The target was the large ribosomal subunit protein bL28 of Mesorhizobium japonicum.

Target sequence: MSRTCELTAKAVQTGNNVSHANNKTKRRFLPNLVNVTLISEALNQNVRLRISANALRSVEHRGGLDAFLAKADVKELSQRARLLKKQIAKKLAEQVAA

Starting nanobody, numbered sequentially along the chain: QVQLVESGGGLVQAGGSLRLSCAASGRLGSGYSVGWFRQAPGKEREFVAAIYWQDDDEYYADSVKGRFTISRDNAKNTVYLQMNSLKPEDTAVYYCAAYDPSLLPRRRRSYLSYWGQGTQVTVSS

Backbone model:
Amino acid sequence: MSRTCELTAKAVQTGNNVSHANNKTKRRFLPNLVNVTLISEALNQNVRLRISANALRSVEHRGGLDAFLAKADVKELSQRARLLKKQIAKKLAEQVAA
Amino acid sequence: QVQLVESGGGLVQAGGSLRLSCAASGRLGSGYSVGWFRQAPGKEREFVAAIYWQDDDEYYADSVKGRFTISRDNAKNTVYLQMNSLKPEDTAVYYCAAYDPSLLPRRRRSYLSYWGQGTQVTVSS
């Protein structure tokens, strides 16, 4: 099971014992991932994703999944998110034509 | 604020190639896409290809994928469409447009989009 966020290219940190913030060192370097269902209006479907809390806040701040992906830098996206971006951007471009 | 000027259209035989250019005057924000659209007589305007200005990610309509290539010249503020293996069905007026892709689901022809005047491409059989 991957512990990688399905939107942003953010990997789980391992093996690093960071005691400067915590004198009672615990092995908790994993980002919190949540399972969410986000709506894509461009694709007219619900998309189930396992993503970090930071990614979810970014989606909410940007006004939803489509808006988040439309302006996201492709190099900062996970592979799944890059595929979603391709589909969504293509649908949006088709709407510009209409 | 932004003007787009297409060039490179013309008459070509089926199987031939053309390269269209779209020169942008003015500053186009990194959050815009620039793309090519076409309209054949009696048909609705359709998407052909686009490039996202910030990261150069490319998008193609299924009917042209593998035959057309979009690119840009950063120094000249210009977008190109290389059209290979042209077919009579590619005959159309080709328009260049710049648009903000994050605004489109809100039903906006009047949203931040800029359009060129178009250039005719004719592919004879």
């Amino acid at each position: 099971m991957s512990r990688t966020c399905e939107l942003t290219a953010k990997a789980v940190q391992t093996g690093n014992n960071v005691s400067h913030a915590n004198n009672k060192t615990k092995r908790r370097f994993l980002p919190n991932l949540v399972n969410v269902t986000l709506i894509s209006e461009a694709l007219n479907q619900n998309v189930r994703l396992r993503i970090s809390a930071n990614a979810l806040r970014s989606v909410e701040h940007r006004g939803g999944l489509d808006a988040f992906l439309a302006k996201a830098d492709v190099k900062e996206l996970s592979q799944r998110a890059r595929l979603l971006k391709k589909q969504i951007a293509k649908k949006l471009a088709e709407q510009v034509a209409a | 604020q932004v003007q787009l000027v297409e060039s490179g259209g013309g008459l070509v035989q089926a199987g031939g190639s053309l390269r269209l250019s779209c020169a942008a005057s003015g500053r186009l924000g990194s959050g815009y896409s620039v793309g090519w659209f076409r309209q054949a007589p009696g048909k609705e305007r359709e998407f052909v290809a686009a490039i996202y200005w910030q990261d150069d990610d490319e998008y193609y309509a299924d009917s042209v994928k593998g035959r057309f290539t979009i690119s840009r010249d950063n120094a000249k503020n210009t977008v190109y469409l290389q059209m290979n293996s042209l077919k009579p069905e590619d005959t159309a007026v080709y328009y260049c447009a710049a648009y903000d892709p994050s605004l489109l689901p809100r039903r906006r022809r009047s949203y931040l989009s800029y359009w060129g005047q178009g250039t005719q491409v004719t592919v004879s059989s």

All structures and binding effects described here were predicted from modelled interfaces, and none was measured.

The first mutant carried S102F+P105W+R109K on the binder, and its predicted affinity decreased relative to the starting design, which served as the reference. All three mutations lay in CDR3. F102 rested against target A67 and K71, as the serine had, but W105 lay on target A67 instead of L92. Position 109 made no steady contact in either form. Elsewhere, binder Y52 and D100 lost their polar bonds to target K71, and binder E58 lost its backbone hydrogen bond to K86. The two large rings may have displaced the loop and its neighbors.

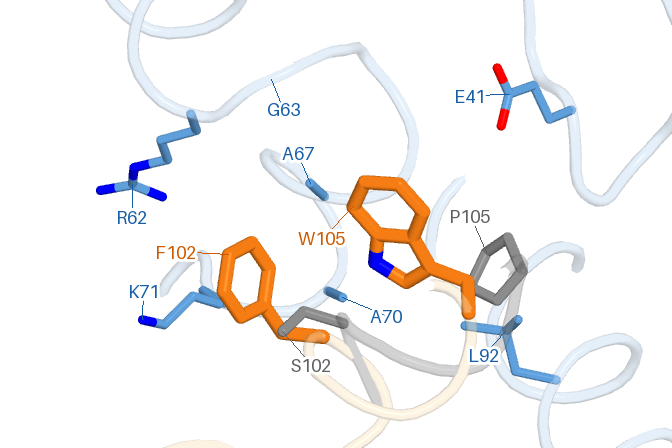
P105W and S102F near target A67, K71 and L92, with old side chains in gray, new ones in orange and target residues in blue. Each close-up shows one of several predicted models, with close polar atoms joined by dashes; the text counts only contacts that most of the models share.

The G31W+D55K mutant looked like a large step backward in predicted binding. In the reference, G31 of CDR1 only grazed target K71, while D55 of CDR2 packed against target V74 and hydrogen-bonded to its backbone, despite lying near the like-charged D73. The mutant could not be placed on the target with confidence, so there were no new contacts to explain the loss.

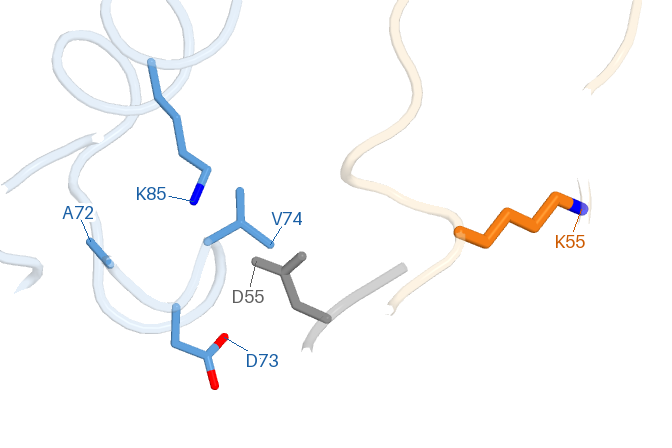
D55K near target D73, V74 and K85, with the mutant laid onto the earlier design's pose.

Of the reference and the Q54Y+S102D mutant, the better predicted binder was the reference, by a wide margin. Y54 in CDR2 packed on target K71, which the glutamine had only brushed. D102 formed a salt bridge with the same lysine, and binder Y111 gained contacts with target Q95. However, position 102 left target A67, and binder P101 left A70. A charge beside these alanines may have cost more in lost water and packing than the exposed salt bridge returned.

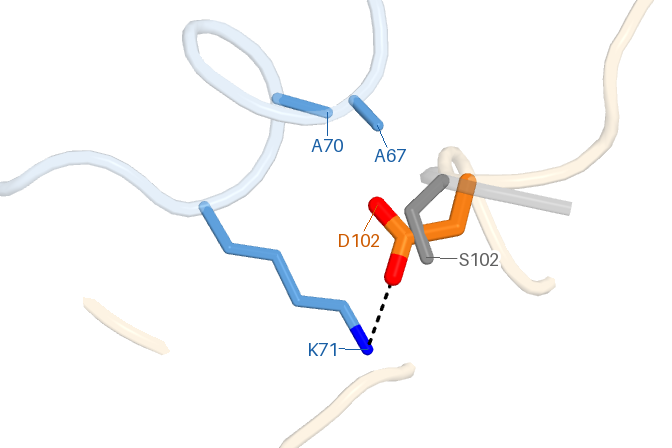
S102D beside target A67, A70 and K71.

With D55N+R106K, predicted affinity decreased relative to the reference. Asparagine removed the repulsion from target D73, but it also lost the backbone hydrogen bond to V74 and made only glancing contact. In CDR3, K106 gave up the arginine's faint contacts with target E41 and G63. Binder Y52 lost its hold on target K71, and binder D57 its salt bridge to K86, suggesting that CDR2 as a whole had loosened.

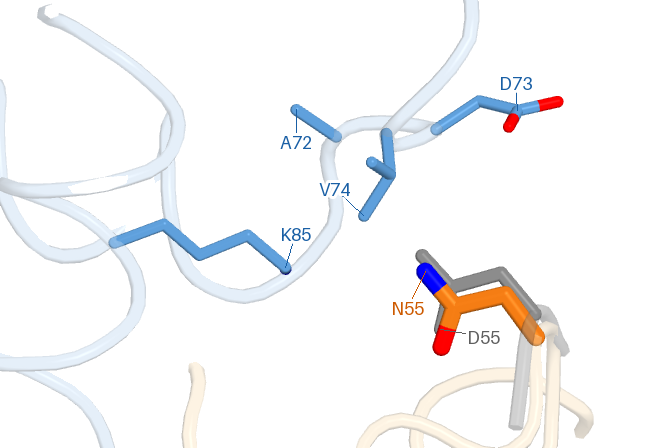
D55N beside target D73, V74 and K85.

The D100P+P101R mutant appeared to be a major setback for predicted binding. In the reference, D100 formed a salt bridge with target K71, and P101 rested on target A70. No reliable pose emerged for the mutant. Moving a proline may have reshaped CDR3, and trading an acid for a base may have been unfavorable beside the target's lysines.

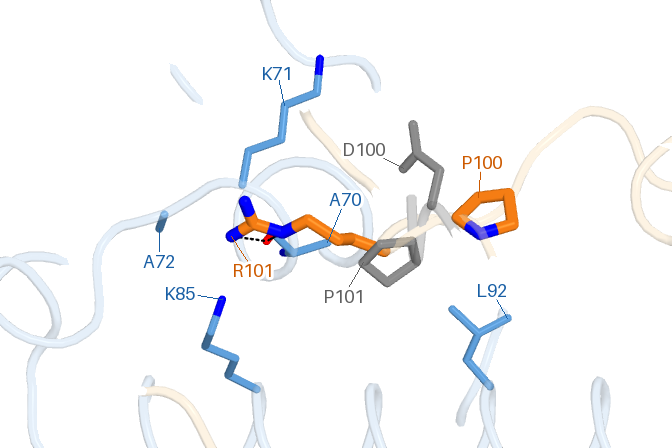
D100P and P101R near target A70, K71, K85 and L92.

Between the reference and P101L+S102L+P105I, the predictions favored the mutant, which became the new reference. L101 reached target A89 and L92, whereas the proline had touched A70. L102 retained A67 and K71, and I105 added D66 and A67 to the existing contact with L92. Binder Y52 shifted from target K71, where it lost its hydrogen bond, to K85 and A89. Together, the three aliphatic side chains probably covered the nonpolar faces of two target helices more fully, although their separate contributions could not be resolved.

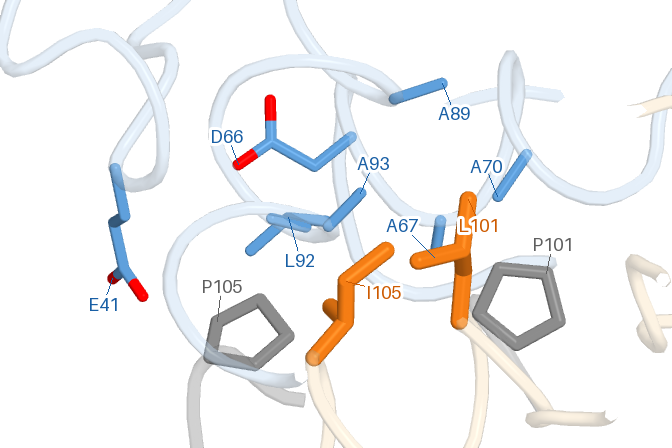
P101L and P105I among target D66, A67, A70, A89 and L92.

Y59F+I105F greatly decreased predicted affinity relative to this reference. In CDR2, F59 retained target K86 and A89 but exchanged K90 for K85. F105 kept all the isoleucine's partners and added A70. Binder Y52 gained a hydrogen bond to the backbone of target A70 while losing A89. These modest shifts did not readily explain so large a decline.

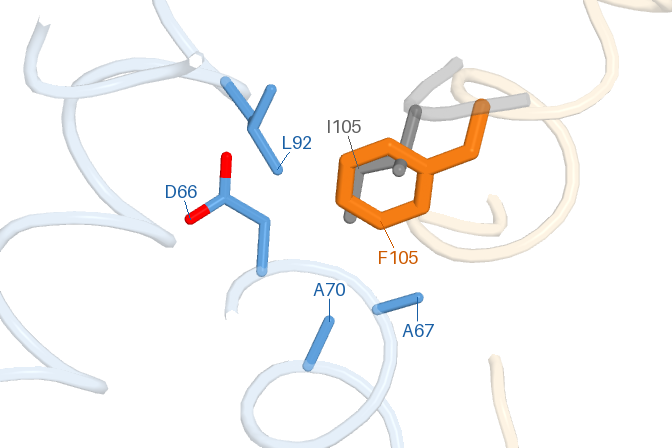
I105F beside target D66, A67, A70 and L92.

The Y59V+I105P mutant looked like a large step backward in modelled binding. Y59 had spanned target K86, A89 and K90, whereas valine reached only K86. The restored proline at 105 made no steady contact, giving up target D66, A67 and L92. Both smaller residues probably left surface uncovered, and a new contact between framework F47 and target E94 evidently did not compensate.

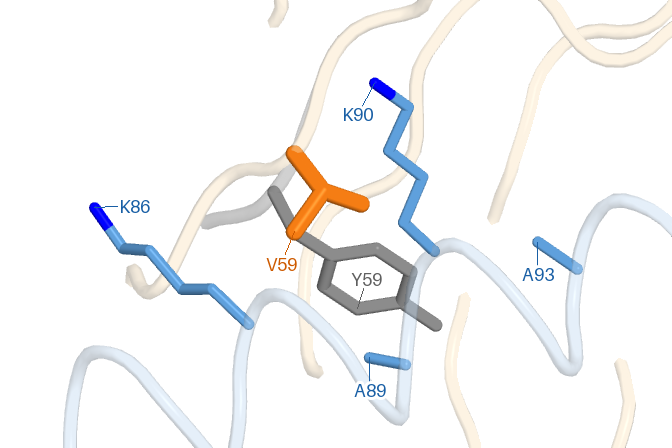
Y59V facing target K86, A89, K90 and A93.

Of the reference and D55E+Y59I+I105V, the reference was predicted to bind better. E55 preserved the contacts with target V74 but lost a salt bridge to K85 that D55 made in this reference. I59 kept the tyrosine's three partners, while the shorter V105 no longer reached target L92. Binder E58 also lost its backbone hydrogen bond to K86. These losses apparently outweighed new packing of binder L101 and L102 on target A70.

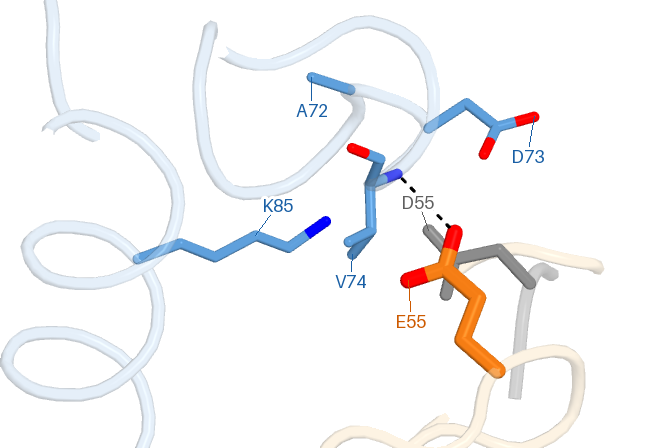
D55E beside target D73, V74 and K85.

Y52F+R107L increased predicted affinity, and this mutant became the reference. F52 kept target K85 and A89 and added K86. The tyrosine hydroxyl had no hydrogen bond to the target in the preceding reference, so its removal plausibly let the ring settle against the alanine and the hydrocarbon stems of the lysines. Binder D57 gained a salt bridge to target R82, Q54 packed on D73, and L102 reached A70. Position 107 in CDR3 made no steady contact before or after, although an indirect contribution remained possible.

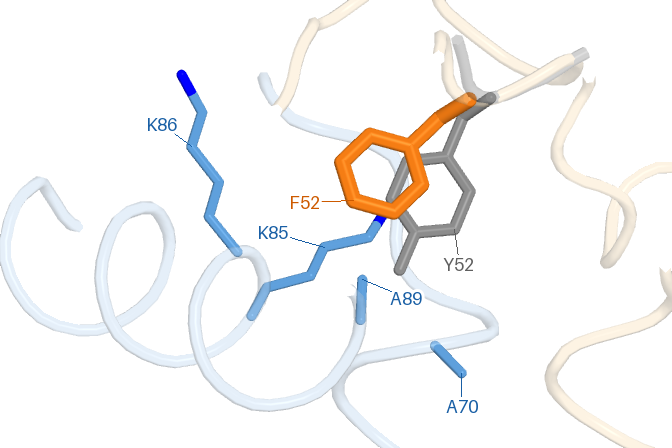
Y52F among target A70, K85, K86 and A89.

The D55R+Y59H+Y99F mutant emerged as a major setback in predicted binding. R55 turned the repulsion from target D73 into a salt bridge, but it abandoned V74 and hydrogen-bonded to the backbone of K71 instead. H59 lost target K90, while F99 in CDR3 kept the tyrosine's contacts with A93 and V96. Binder F37, F52 and Q54 each lost a packing contact as well. Matching one pair of charges had apparently not made up for a poorer overall fit.

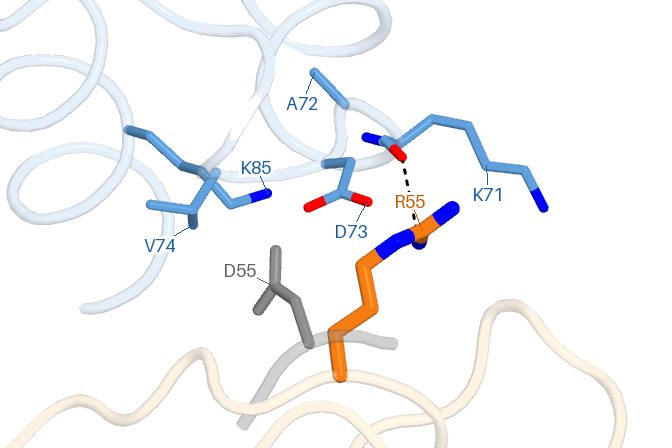
D55R near target K71, D73 and V74.

Between the reference and F52E+D55V, the reference was by far the stronger predicted binder. E52 formed a salt bridge with target K85 but gave up the ring's packing along K85, K86 and A89. V55, which had no polar side-chain group, lost V74 and scarcely reached D73. The salt bridge from binder D57 to target R82 also disappeared. The lysines near position 52 seemed more useful as a packing surface than as charge partners.

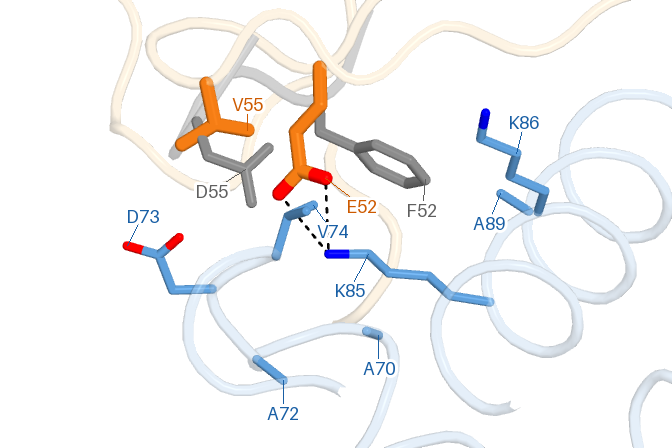
F52E and D55V near target D73, V74, K85, K86 and A89.

With D55K+D57Y+R108K, predicted affinity fell below that of the reference. K55 paired with target D73 but lost V74. Y57 packed on V74, K85 and K86 and hydrogen-bonded to the backbone of R82, at the price of the aspartate's salt bridges to R82 and K86. In CDR3, K108 preserved the salt bridge to target E41. Removing two acids from a loop facing a basic helix was a likely cause of the decline, and binder E58 again lost its backbone hydrogen bond.

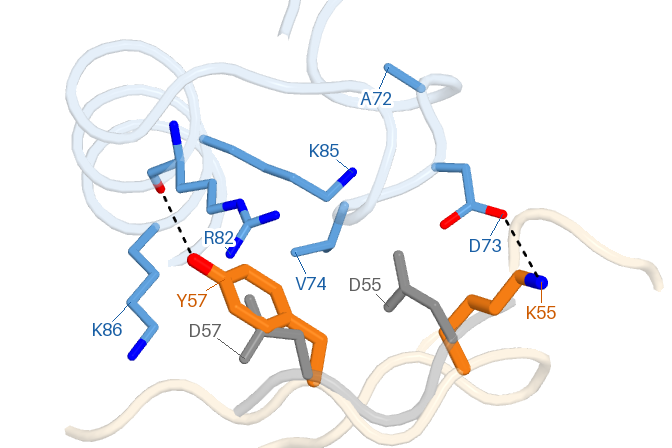
D55K and D57Y near target D73, V74, R82, K85 and K86.

The Q54N+D57W+I105V mutant looked like a step backward in the predictions. N54 replaced packing on target D73 with a hydrogen bond, and V105 this time retained D66, A67 and L92. W57 lay against target V74, R82 and K86 but could form neither of the aspartate's salt bridges. Their loss was the most evident cost, although valine may also have filled its site less completely than isoleucine.

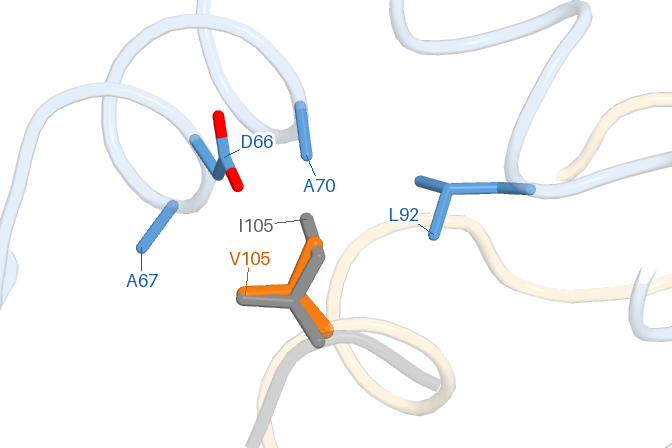
I105V beside target D66, A67, A70 and L92.

Of the reference and G31T+L104I, the better predicted binder was the mutant, which was carried forward as the reference. T31 gave CDR1 a packing contact with target K71, where glycine had made no steady contact. In CDR3, I104 kept target L92 but lost V96, and binder L102 lost A70. The threonine offered the only visible gain, but the contacts did not fully explain the improvement, and either β-branched residue might have helped to steady its loop.

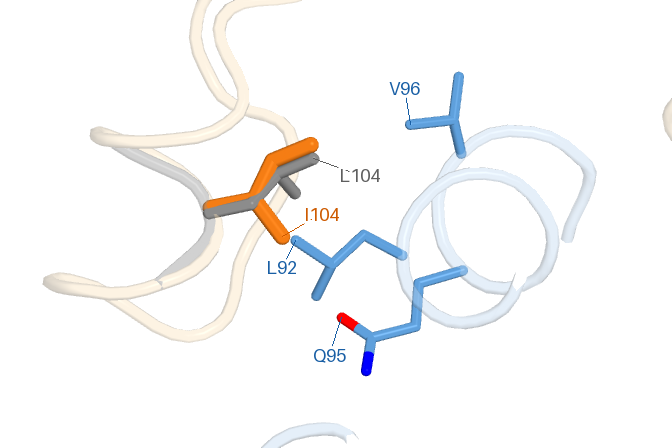
L104I beside target L92, Q95 and V96.

F52Y+D57W sharply decreased predicted affinity relative to the new reference. The restored hydroxyl of Y52 bonded to the backbone of target A70, and the ring left K86 and A89. W57 packed broadly on target V74, K85, K86 and A89 but again sacrificed both salt bridges. Binder E58 and Y59 lost their contacts with K86, suggesting that the bulkier pair had disturbed the way CDR2 lay along the helix.

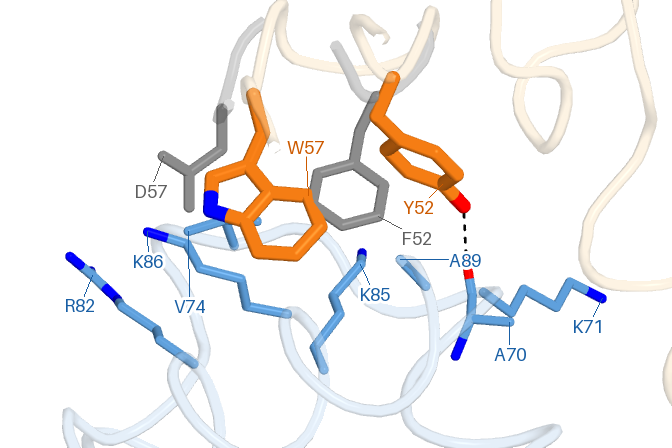
F52Y and D57W among target A70, V74, R82, K85, K86 and A89.

The F52N+D55E+S110R mutant looked like a large step backward in computed binding. N52 made no steady contact in place of the phenylalanine's packing on target K85, K86 and A89. E55 retained V74 and remained close to the like-charged D73, while R110 in CDR3 lost the serine's contact with target V96. Binder D57 also lost its salt bridge to R82. Two vacated packing sites probably accounted for much of the decline.

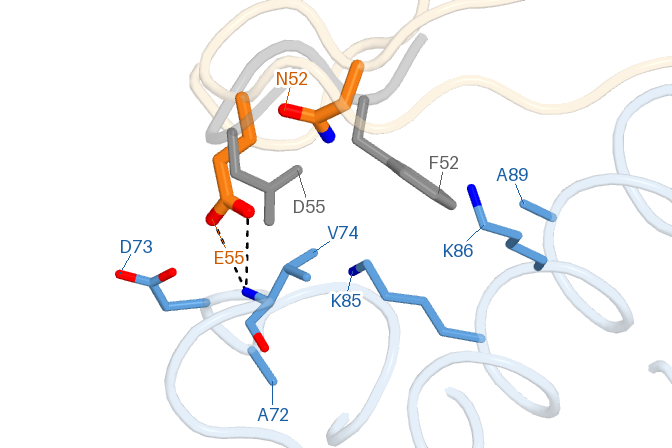
F52N and D55E near target D73, V74, K85, K86 and A89.

Between the reference and F52W+Y59S+Y99I, the predictions strongly favored the reference. W52, although larger, touched only target A89, and S59 reached only K90. I99 merely skimmed A93 and V96, on which the tyrosine had packed. Binder Y60 gained a backbone hydrogen bond to target K90, but T31 lost K71, F37 lost A93, and R45 lost its hydrogen bond to the backbone of A97. Replacing three fitted rings at once seemed to unsettle the binder along much of the helix.

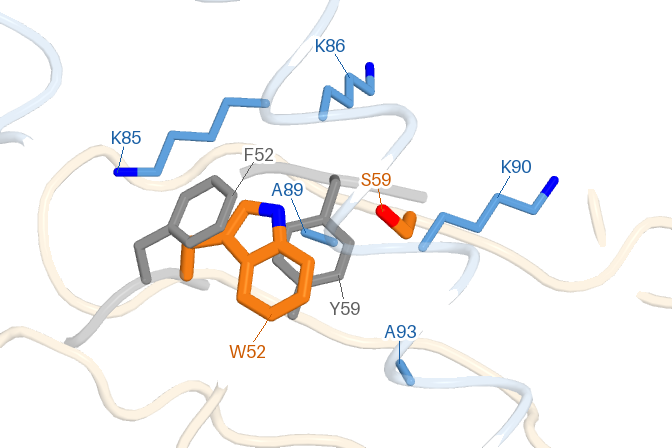
F52W and Y59S facing target K85, K86, A89, K90 and A93.

The best design overall combined G31T+Y52F+P101L+S102L+L104I+P105I+R107L. It had a confidently modelled interface and was predicted to bind far better than the starting nanobody.

Final sequence: QVQLVESGGGLVQAGGSLRLSCAASGRLGSTYSVGWFRQAPGKEREFVAAIFWQDDDEYYADSVKGRFTISRDNAKNTVYLQMNSLKPEDTAVYYCAAYDLLLIIRLRRSYLSYWGQGTQVTVSS

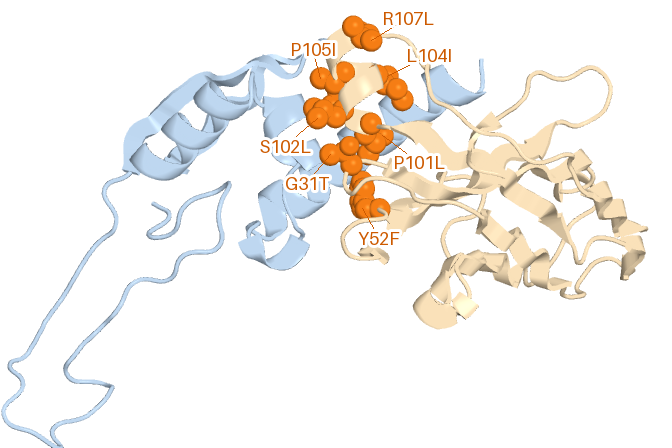
The whole final complex, with the target in pale blue, the binder in pale orange and the side chains that differ from the start as orange spheres.

The predictions favored a binder that covered the target's nonpolar helical surfaces while pairing with the charges at their edges. Because every mutant carried several mutations, the preferences at individual positions remained inferences. In CDR3, medium-sized aliphatic residues suited the patch around target A67, A89 and L92: leucine at 101 and 102, and isoleucine at 104 and 105. Farther along, binder Y99 and framework F37, F47 and W115 together covered target K90, A93, V96 and A97. Threonine at 31 supplied a modest side chain against target K71.

In CDR2, the predictions favored phenylalanine at 52 and tyrosine at 59, packed against target A89 and the neighboring lysine stems. They also favored aspartate at 55, bonded to the backbone of target V74, and at 57, paired with R82 and K86. Binder D62 and R108 added salt bridges to target K90 and E41. The changes to avoid were those found in the weaker predicted binders: aromatic bulk or shorter residues at 105, charges at 101 or 102, polar or larger groups at 52, replacement of Y59 or D57, and attempts to relieve the repulsion between binder D55 and target D73. A new salt bridge was no assurance of better predicted binding when it came at the expense of existing packing.